User: Which surface of the target, a bacterial DUF551 domain-containing protein, does this nanobody cover?

Target: MTDWQSMETAPRDGTAIQAEIPGHGSDNIIAWMSGFADINGDDCSCWVFVEDQEPPSCWTDGVCWERNEDGERSVQPTRWKPLN

Starting nanobody: QVQLVESGGGLVQPGGSLRLSCAASGSVSSFNYVGWYRQAPGEQRESVASMFRSGRILYADSVKGRFTISRDNAKNTVALQMNSLKPEDTAVYYCHAIRVTRDGQDTYWGQGTQVTVSS

Predicted starting complex, target first:
């Protein structure tokens, strides 16, 4: 019995999760990466792919940007579940 | 545990050049993010240059055109070539790296190397 959860409950401590990304399926393995500098040099945390998977094109560098290099927001994961 | 060790700092005159190197005890190709930060006395640590695993590079506006970050996977090093140095570049420079895996996030900082730009 595996239930998808909303992203509000997703762990942001670096624990890897399986996530649904609109237009990109539900087999995505991502984790919350913290402590890097964004395009403006500000301290940032974002979802990042942690497996050798091809990310959506708007996830520049496999990172879920609030503002990517084109100034656009990356498509957001909508649901998650634990790995196992 | 991966360790980062910076080298290449020193005293240089304005307009001069230095090349900083960051040696990693693990594979640098596995880092999601590597970067150089600097901190001057009394200031907050600031990002100077960074590189994501894909090779995308970001620079602080204050160093664009003067500094170049590079990665040598064979030597497991990350370098910062600093040209046209100015007194305001005086700071301790730190190597920083992040790796995220199924097992979580590992965050690494070096101990820093001093760069002094003075007449």

Reply: It covers the strand running through target Met33, Phe36 and Ala37, neighbouring Val48 and Val50, and loops bearing Trp65 and the acidic Glu51, Asp61 and Glu69. Numbering is sequential along each chain. All structures here are modelled, so every binding effect is a prediction, not a measurement.

User: Binder Gln105, in CDR3, touches target Met33 and Ser34 and hydrogen-bonds to the Ser34 backbone. Does Q105F affect binding?

Reply: It seems to: predicted binding weakens. Phe105 keeps both neighbours and reaches target Gly14, but loses the hydrogen bond. A bulky ring may suit this spot poorly.

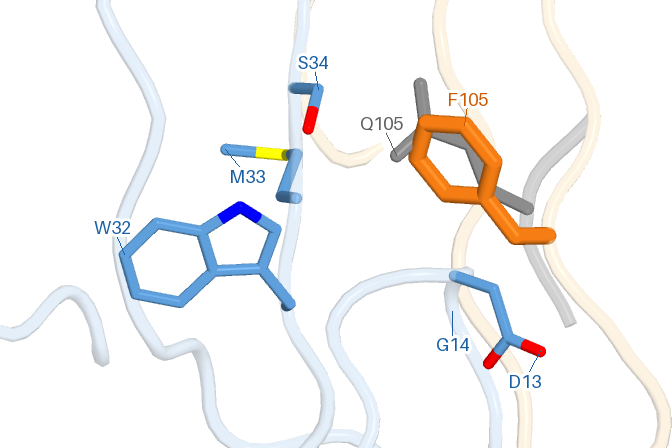
Q105F near target Gly14, Met33 and Ser34, with the old side chain gray, the new one orange and target residues blue. Each close-up shows one of several predicted models, with close polar atoms joined by dashes; the text counts only contacts that most of the models share.

User: In CDR1, Tyr33 rests against target Phe36 and hydrogen-bonds to the Ala37 backbone. How does predicted affinity change with Y33G?

Reply: It falls sharply, and no reliable pose emerges. Glycine removes both ring and hydroxyl, probably costing the binder an anchor.

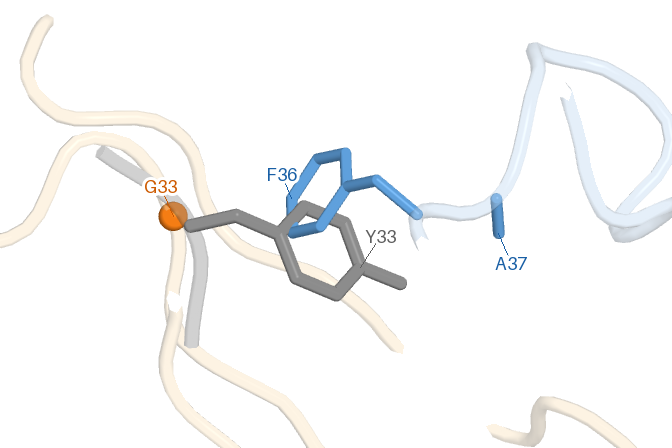
Y33G near target Phe36 and Ala37.

User: Leu58 in CDR2 touches target Ile39, while Asp106 in CDR3 has no stable partner. Is L58M with D106Y expected to enhance or reduce affinity?

Reply: Neither. Met58 adds target Asp38, and Tyr106 finds no lasting contact. Binder Asn32 and Arg53 gain hydrogen bonds to the target backbone, but Asn32 leaves target Met33 and binder Arg102 loses its Glu51 salt bridge. These shifts may cancel.

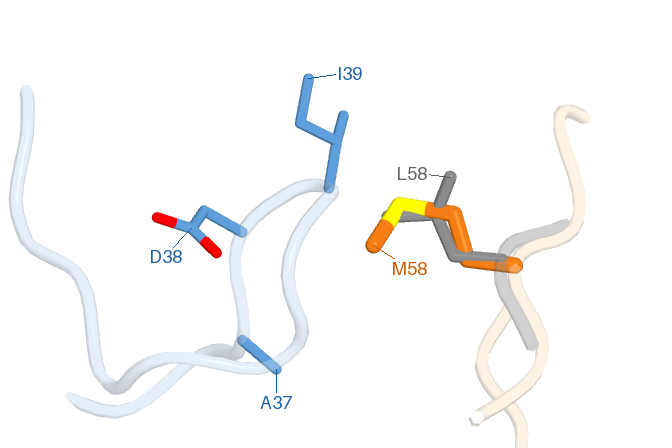
L58M near target Asp38 and Ile39.

User: Ser30 in CDR1 has no consistent contact, and His96 in CDR3 grazes target Gly35. Is the candidate with S30R and H96L better, worse or the same as the parent sequence?

Reply: About the same, by prediction. Arg30 remains unengaged and Leu96 still only grazes Gly35, so both positions look peripheral.

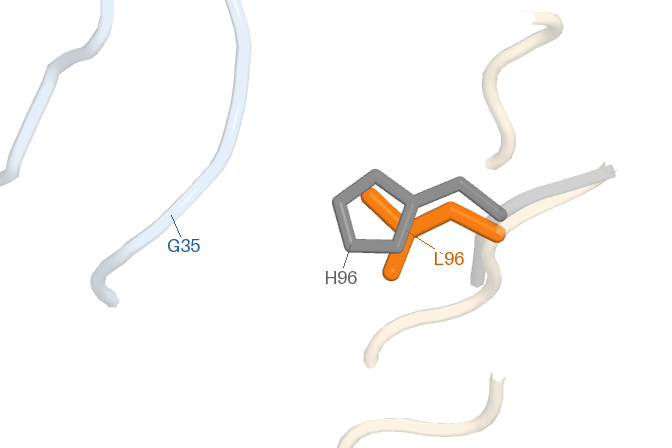
H96L near target Gly35.

User: Asn32 in CDR1 lies against target Met33. Would you label N32V beneficial, detrimental or neutral?

Reply: Detrimental in the model. Val32 still touches Met33, so the contacts don't explain the drop.

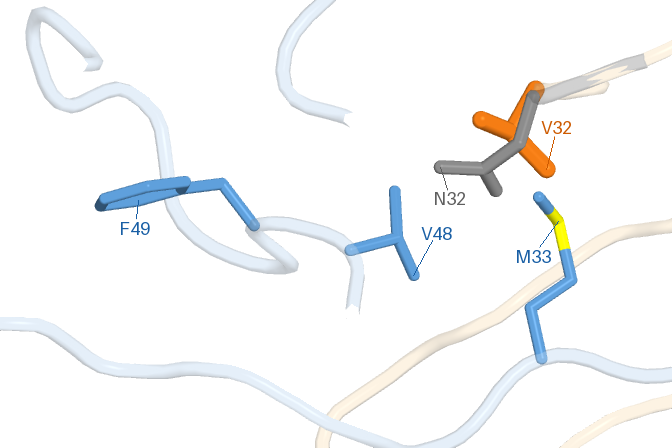
N32V near target Met33, Val48 and Phe49.

User: Phe52 in CDR2 sits among target Phe36, Asp61, Val63 and Trp65. Tell me whether F52L affects binding.

Reply: It appears to: modelled binding weakens. Leu52 retains Asp61 and Trp65 but loses Phe36 and Val63. A broad aromatic ring probably spans this largely hydrophobic patch better.

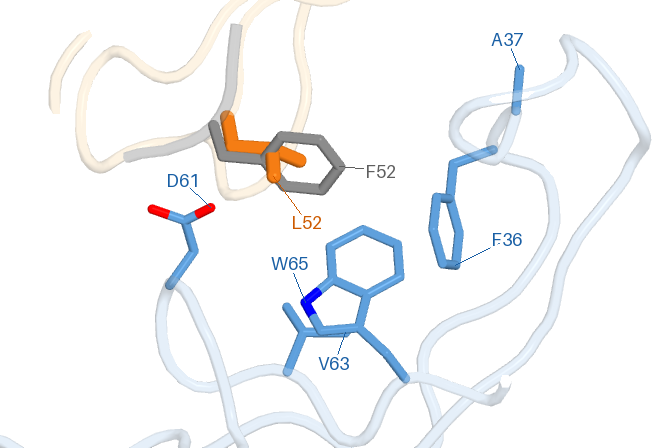
F52L near target Phe36, Asp61, Val63 and Trp65.

User: Ile98 in CDR3 lies along target Met33, Gly35 and Phe36. Describe the change in predicted affinity from I98Y.

Reply: Predicted affinity falls. Tyr98 trades Gly35 for target Val48, and despite some new packing nearby, binder Tyr33 loses its hold on Phe36 and Ala37. The larger side chain may crowd out that neighbour.

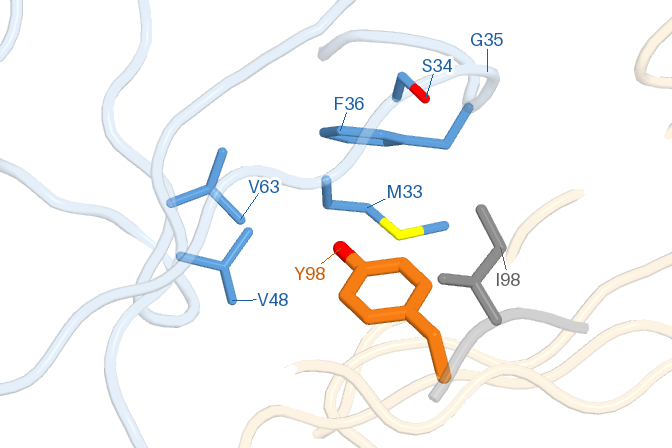
I98Y near target Met33, Gly35, Phe36 and Val48.

User: Back at Asn32, which touches target Met33, is N32Y expected to be enhancing or reducing?

Reply: Expected to be enhancing, and this candidate becomes the parent sequence. Tyr32 keeps Met33, adds target Val48, and hydrogen-bonds to the backbone of Phe49, Asp61 and Gly62. A ring carrying a polar tip seems to suit a site with both greasy side chains and exposed backbone, outweighing the lost hydrogen bond from framework Tyr37 to target Ala37.

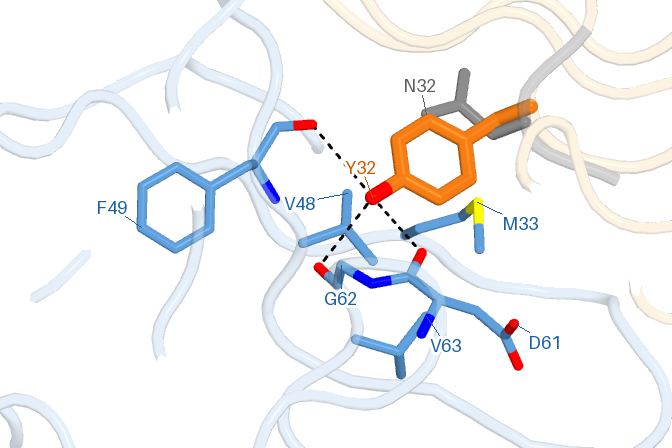
N32Y near target Met33, Val48, Phe49, Asp61 and Gly62.

User: Tyr33 holds target Phe36 and Ala37, and Leu58 touches target Ile39. How does Y33N with L58M compare with the new parent sequence?

Reply: It is predicted to be worse. Asn33 only brushes Phe36 and lacks the Ala37 bond, while Met58 adds target Asp38 and Trp65. The missing ring is the likelier cause, though the mutations come together.

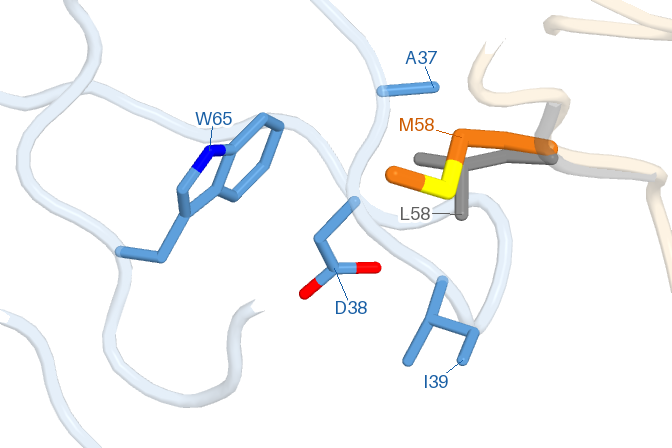
L58M near target Asp38, Ile39 and Trp65, with the old binder laid onto the new pose.

User: Arg56 in CDR2 forms salt bridges with target Asp61 and Glu69. Which label fits R56Y combined with Y33D, at the residue holding target Phe36 and Ala37?

Reply: Strongly detrimental by prediction, with no trustworthy pose. The pair removes a ring from Phe36 and makes the binder more negative against an acidic surface. Either could contribute.

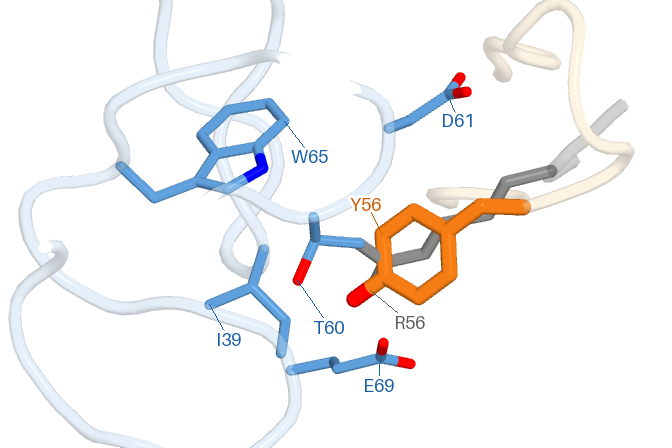
R56Y near target Asp61, Trp65 and Glu69.

User: Does L58M alone, at the residue touching target Ile39, affect binding?

Reply: It doesn't appear to in the model. Met58 keeps Ile39 and adds Asp38, and binder Tyr37 regains its bond to target Ala37. Either hydrophobic side chain seems adequate, which points to Y33N as the cause of the earlier pair's decline.

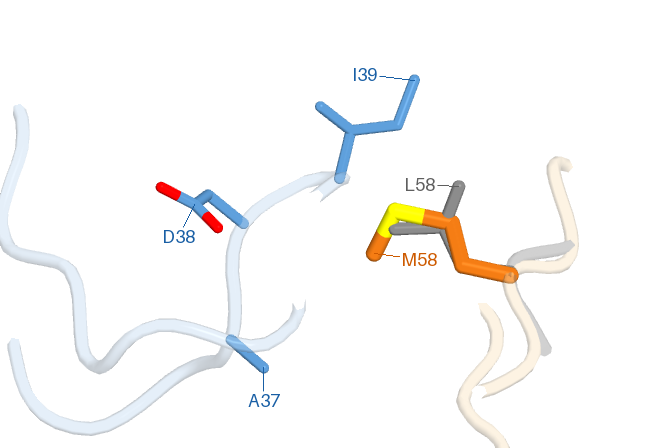
L58M near target Asp38 and Ile39.

User: Ser30 has no regular partner on the target. What does S30R alone do to predicted affinity?

Reply: It holds steady. Arg30 finds no partner either, and binder Val100 slips off target Val50 at no evident cost. Positive charge probably achieves little without an acid within reach.

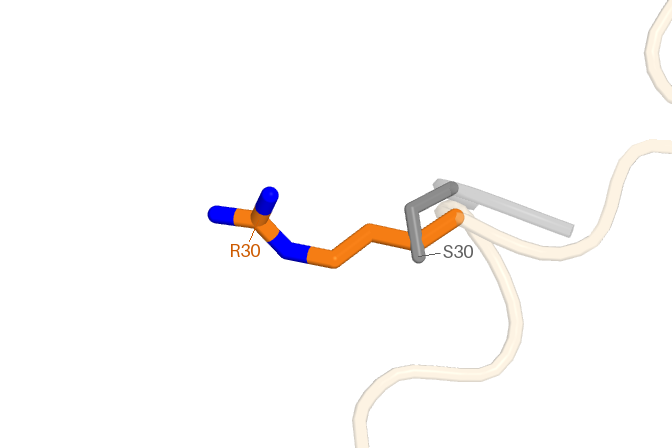
S30R, with no target residue close enough to draw.

User: Tyr32 touches target Met33 and Val48 and bonds to nearby backbone, while Phe52 contacts target Phe36, Asp61, Val63 and Trp65. Should Y32E with F52M enhance or reduce affinity?

Reply: It is expected to reduce it. Glu32 keeps the packing but none of the hydrogen bonds, and Met52 just skims target Met33, Val63 and Trp65. Both rings disappear together, so the blame can't be divided.

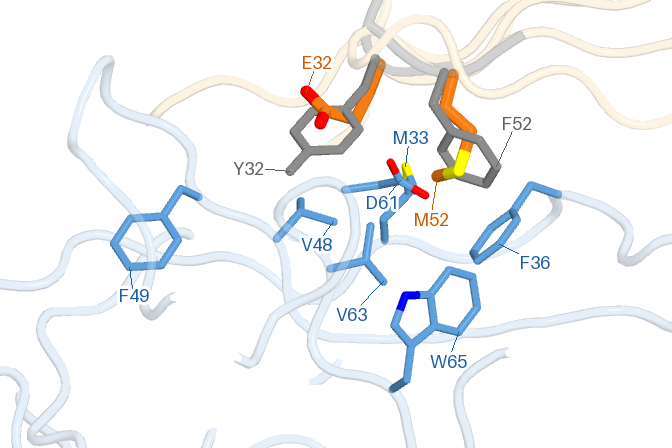
Y32E and F52M near target Met33, Val48, Val63 and Trp65.

User: Tyr32 bonds to the backbone of target Phe49, Asp61 and Gly62. Is Y32F better, worse or the same?

Reply: Worse, in the prediction. Phe32 settles against target Phe36, Val48 and Val63 without those bonds, and binder Ser54, Arg56 and Ile98 each lose a contact. Only the hydroxyl is removed, so it probably both bonds and positions the ring.

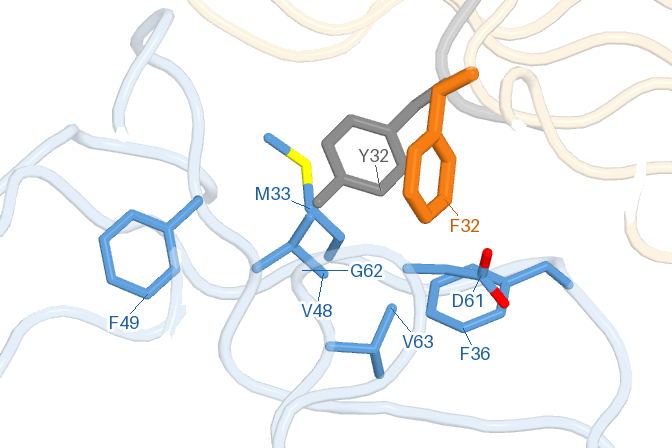
Y32F near target Phe36, Val48, Phe49, Asp61, Gly62 and Val63.

User: Phe52 fills the patch around target Phe36 and Trp65, and Arg102 in CDR3 forms a salt bridge with target Glu51. Choose a label for F52V with R102L.

Reply: Highly detrimental, as modelled. Val52 touches only target Asp61, and Leu102 meets Val50 and Glu51 without a salt bridge. That bridge disappeared harmlessly in an earlier candidate, so the emptied patch is the stronger suspect, though neither mutation is isolated.

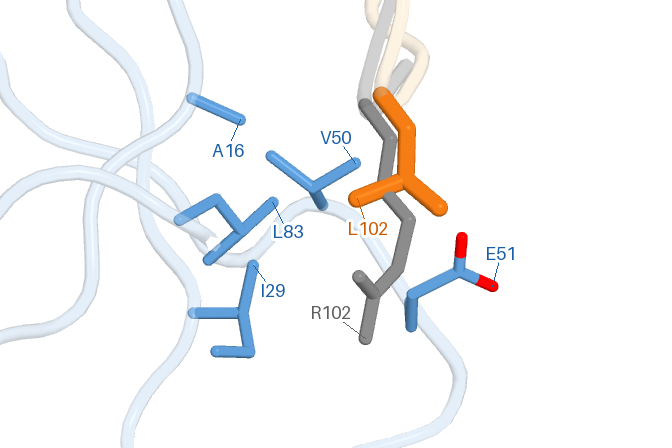
R102L near target Val50, Glu51 and Leu83.

User: Ile98 rests on target Met33, Gly35 and Phe36. Does I98P affect binding?

Reply: It seems to: predicted binding weakens greatly, leaving no dependable pose. Proline restricts the backbone and lacks an amide hydrogen, so it may distort CDR3.

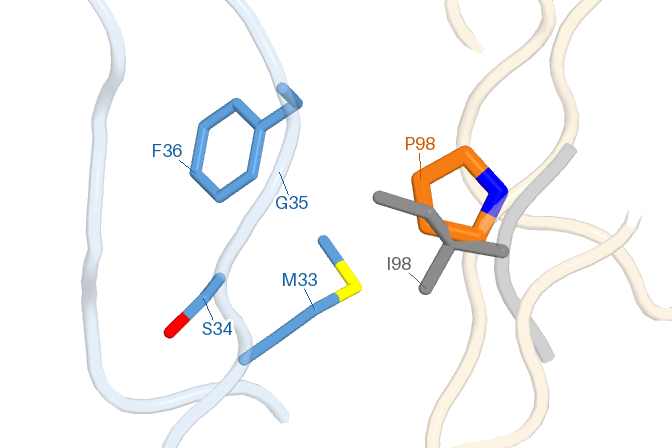
I98P near target Met33, Gly35 and Phe36.

User: Phe52 contacts target Phe36, Asp61, Val63 and Trp65, and Arg56 pairs with target Asp61 and Glu69. Describe predicted affinity after F52Y with R56Y.

Reply: It stays about level. Tyr52 loses Val63 but hydrogen-bonds to the target's Ala37 backbone. Tyr56 gives up the salt bridges, yet lies against target Thr60, Asp61, Trp65 and Glu69, and the backbone of binder residues 54 to 56 bonds to Asp61. These gains plausibly compensate, suggesting that Y33D drove the earlier collapse with R56Y.

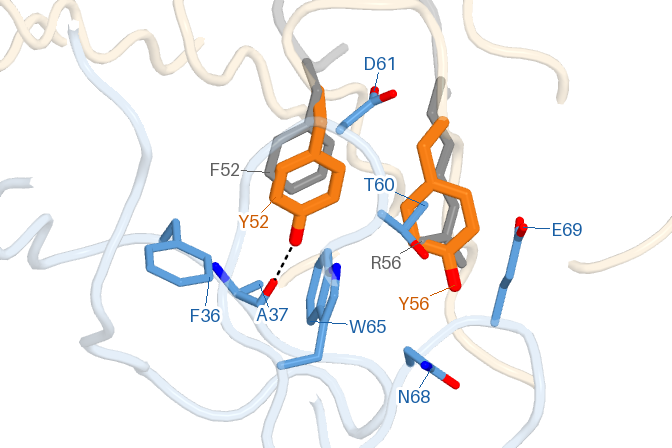
F52Y and R56Y near target Phe36, Ala37, Asp61, Trp65 and Glu69.

User: Tyr33 packs against target Phe36 and bonds to Ala37. Is Y33R expected to be enhancing or reducing?

Reply: Expected to be strongly reducing. Arg33 makes only glancing contact with Ala37, and binder Phe52 loses target Trp65. A flexible, charged chain apparently cannot replace the ring against Phe36.

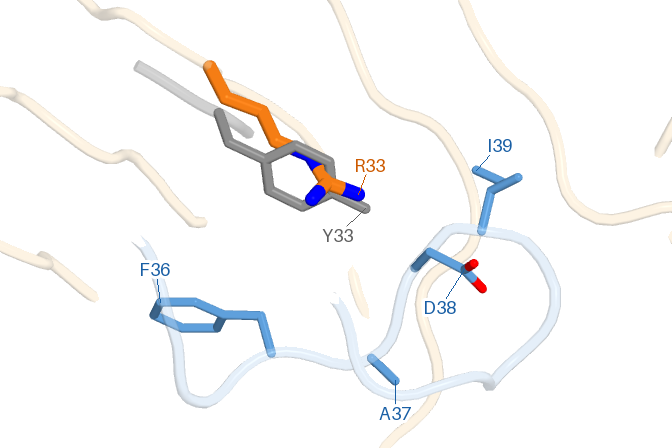
Y33R near target Phe36, Ala37 and Asp38.

User: His96 skims target Gly35, and Gln105 touches target Met33 and bonds to the Ser34 backbone. How does H96L with Q105T compare with the parent sequence?

Reply: It is predicted to be better, and both mutations are kept. Leu96 still skims Gly35, while Thr105 moves onto target Gly14, forming a backbone-to-backbone hydrogen bond. Binder Tyr32 loses its bond to target Phe49, and Ile98 leaves Gly35 and Phe36. A small residue may let the backbones approach. H96L looked neutral beside S30R, which hints at Q105T, but no candidate tests it alone.

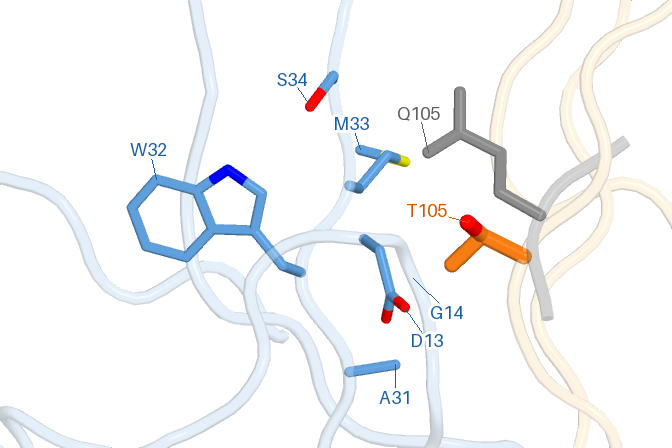
Q105T near target Gly14, Met33 and Ser34.

User: Which design comes out best, and what does this target want from a binder?

Reply: The design carrying N32Y, H96L and Q105T is predicted to bind better than the start, with moderate confidence in its interface.

Final nanobody: QVQLVESGGGLVQPGGSLRLSCAASGSVSSFYYVGWYRQAPGEQRESVASMFRSGRILYADSVKGRFTISRDNAKNTVALQMNSLKPEDTAVYYCLAIRVTRDGTDTYWGQGTQVTVSS

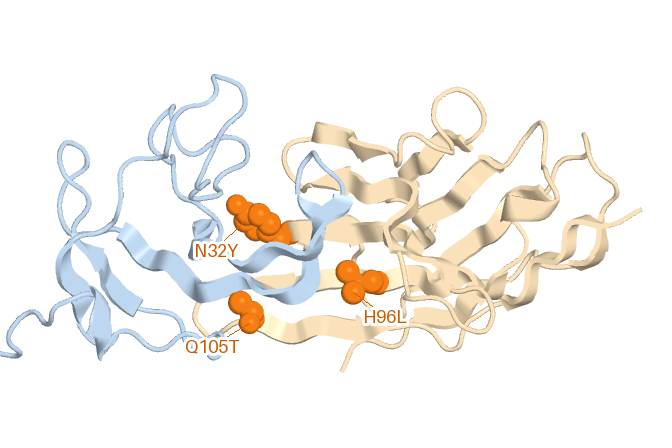
The final complex, with target pale blue, binder pale orange and side chains that differ from the start as orange spheres.

The predictions favor three aromatic residues on the binder: Tyr32, packing on target Met33 and Val48 and offering its hydroxyl to the backbone; Tyr33, against target Phe36 and Ala37; and a ring at 52, beside target Phe36 and Trp65. They also favor isoleucine at 98 near target Met33, and threonine at 105 near target Gly14, at least alongside Leu96.

Binder Arg56 complements target Asp61 and Glu69, though tyrosine serves when paired with Tyr52. Positions 30, 58 and 106 tolerate the changes tried. The models argue against small or charged replacements at 33, non-aromatic ones at 52, losing the hydroxyl at 32, proline or tyrosine at 98, and phenylalanine at 105.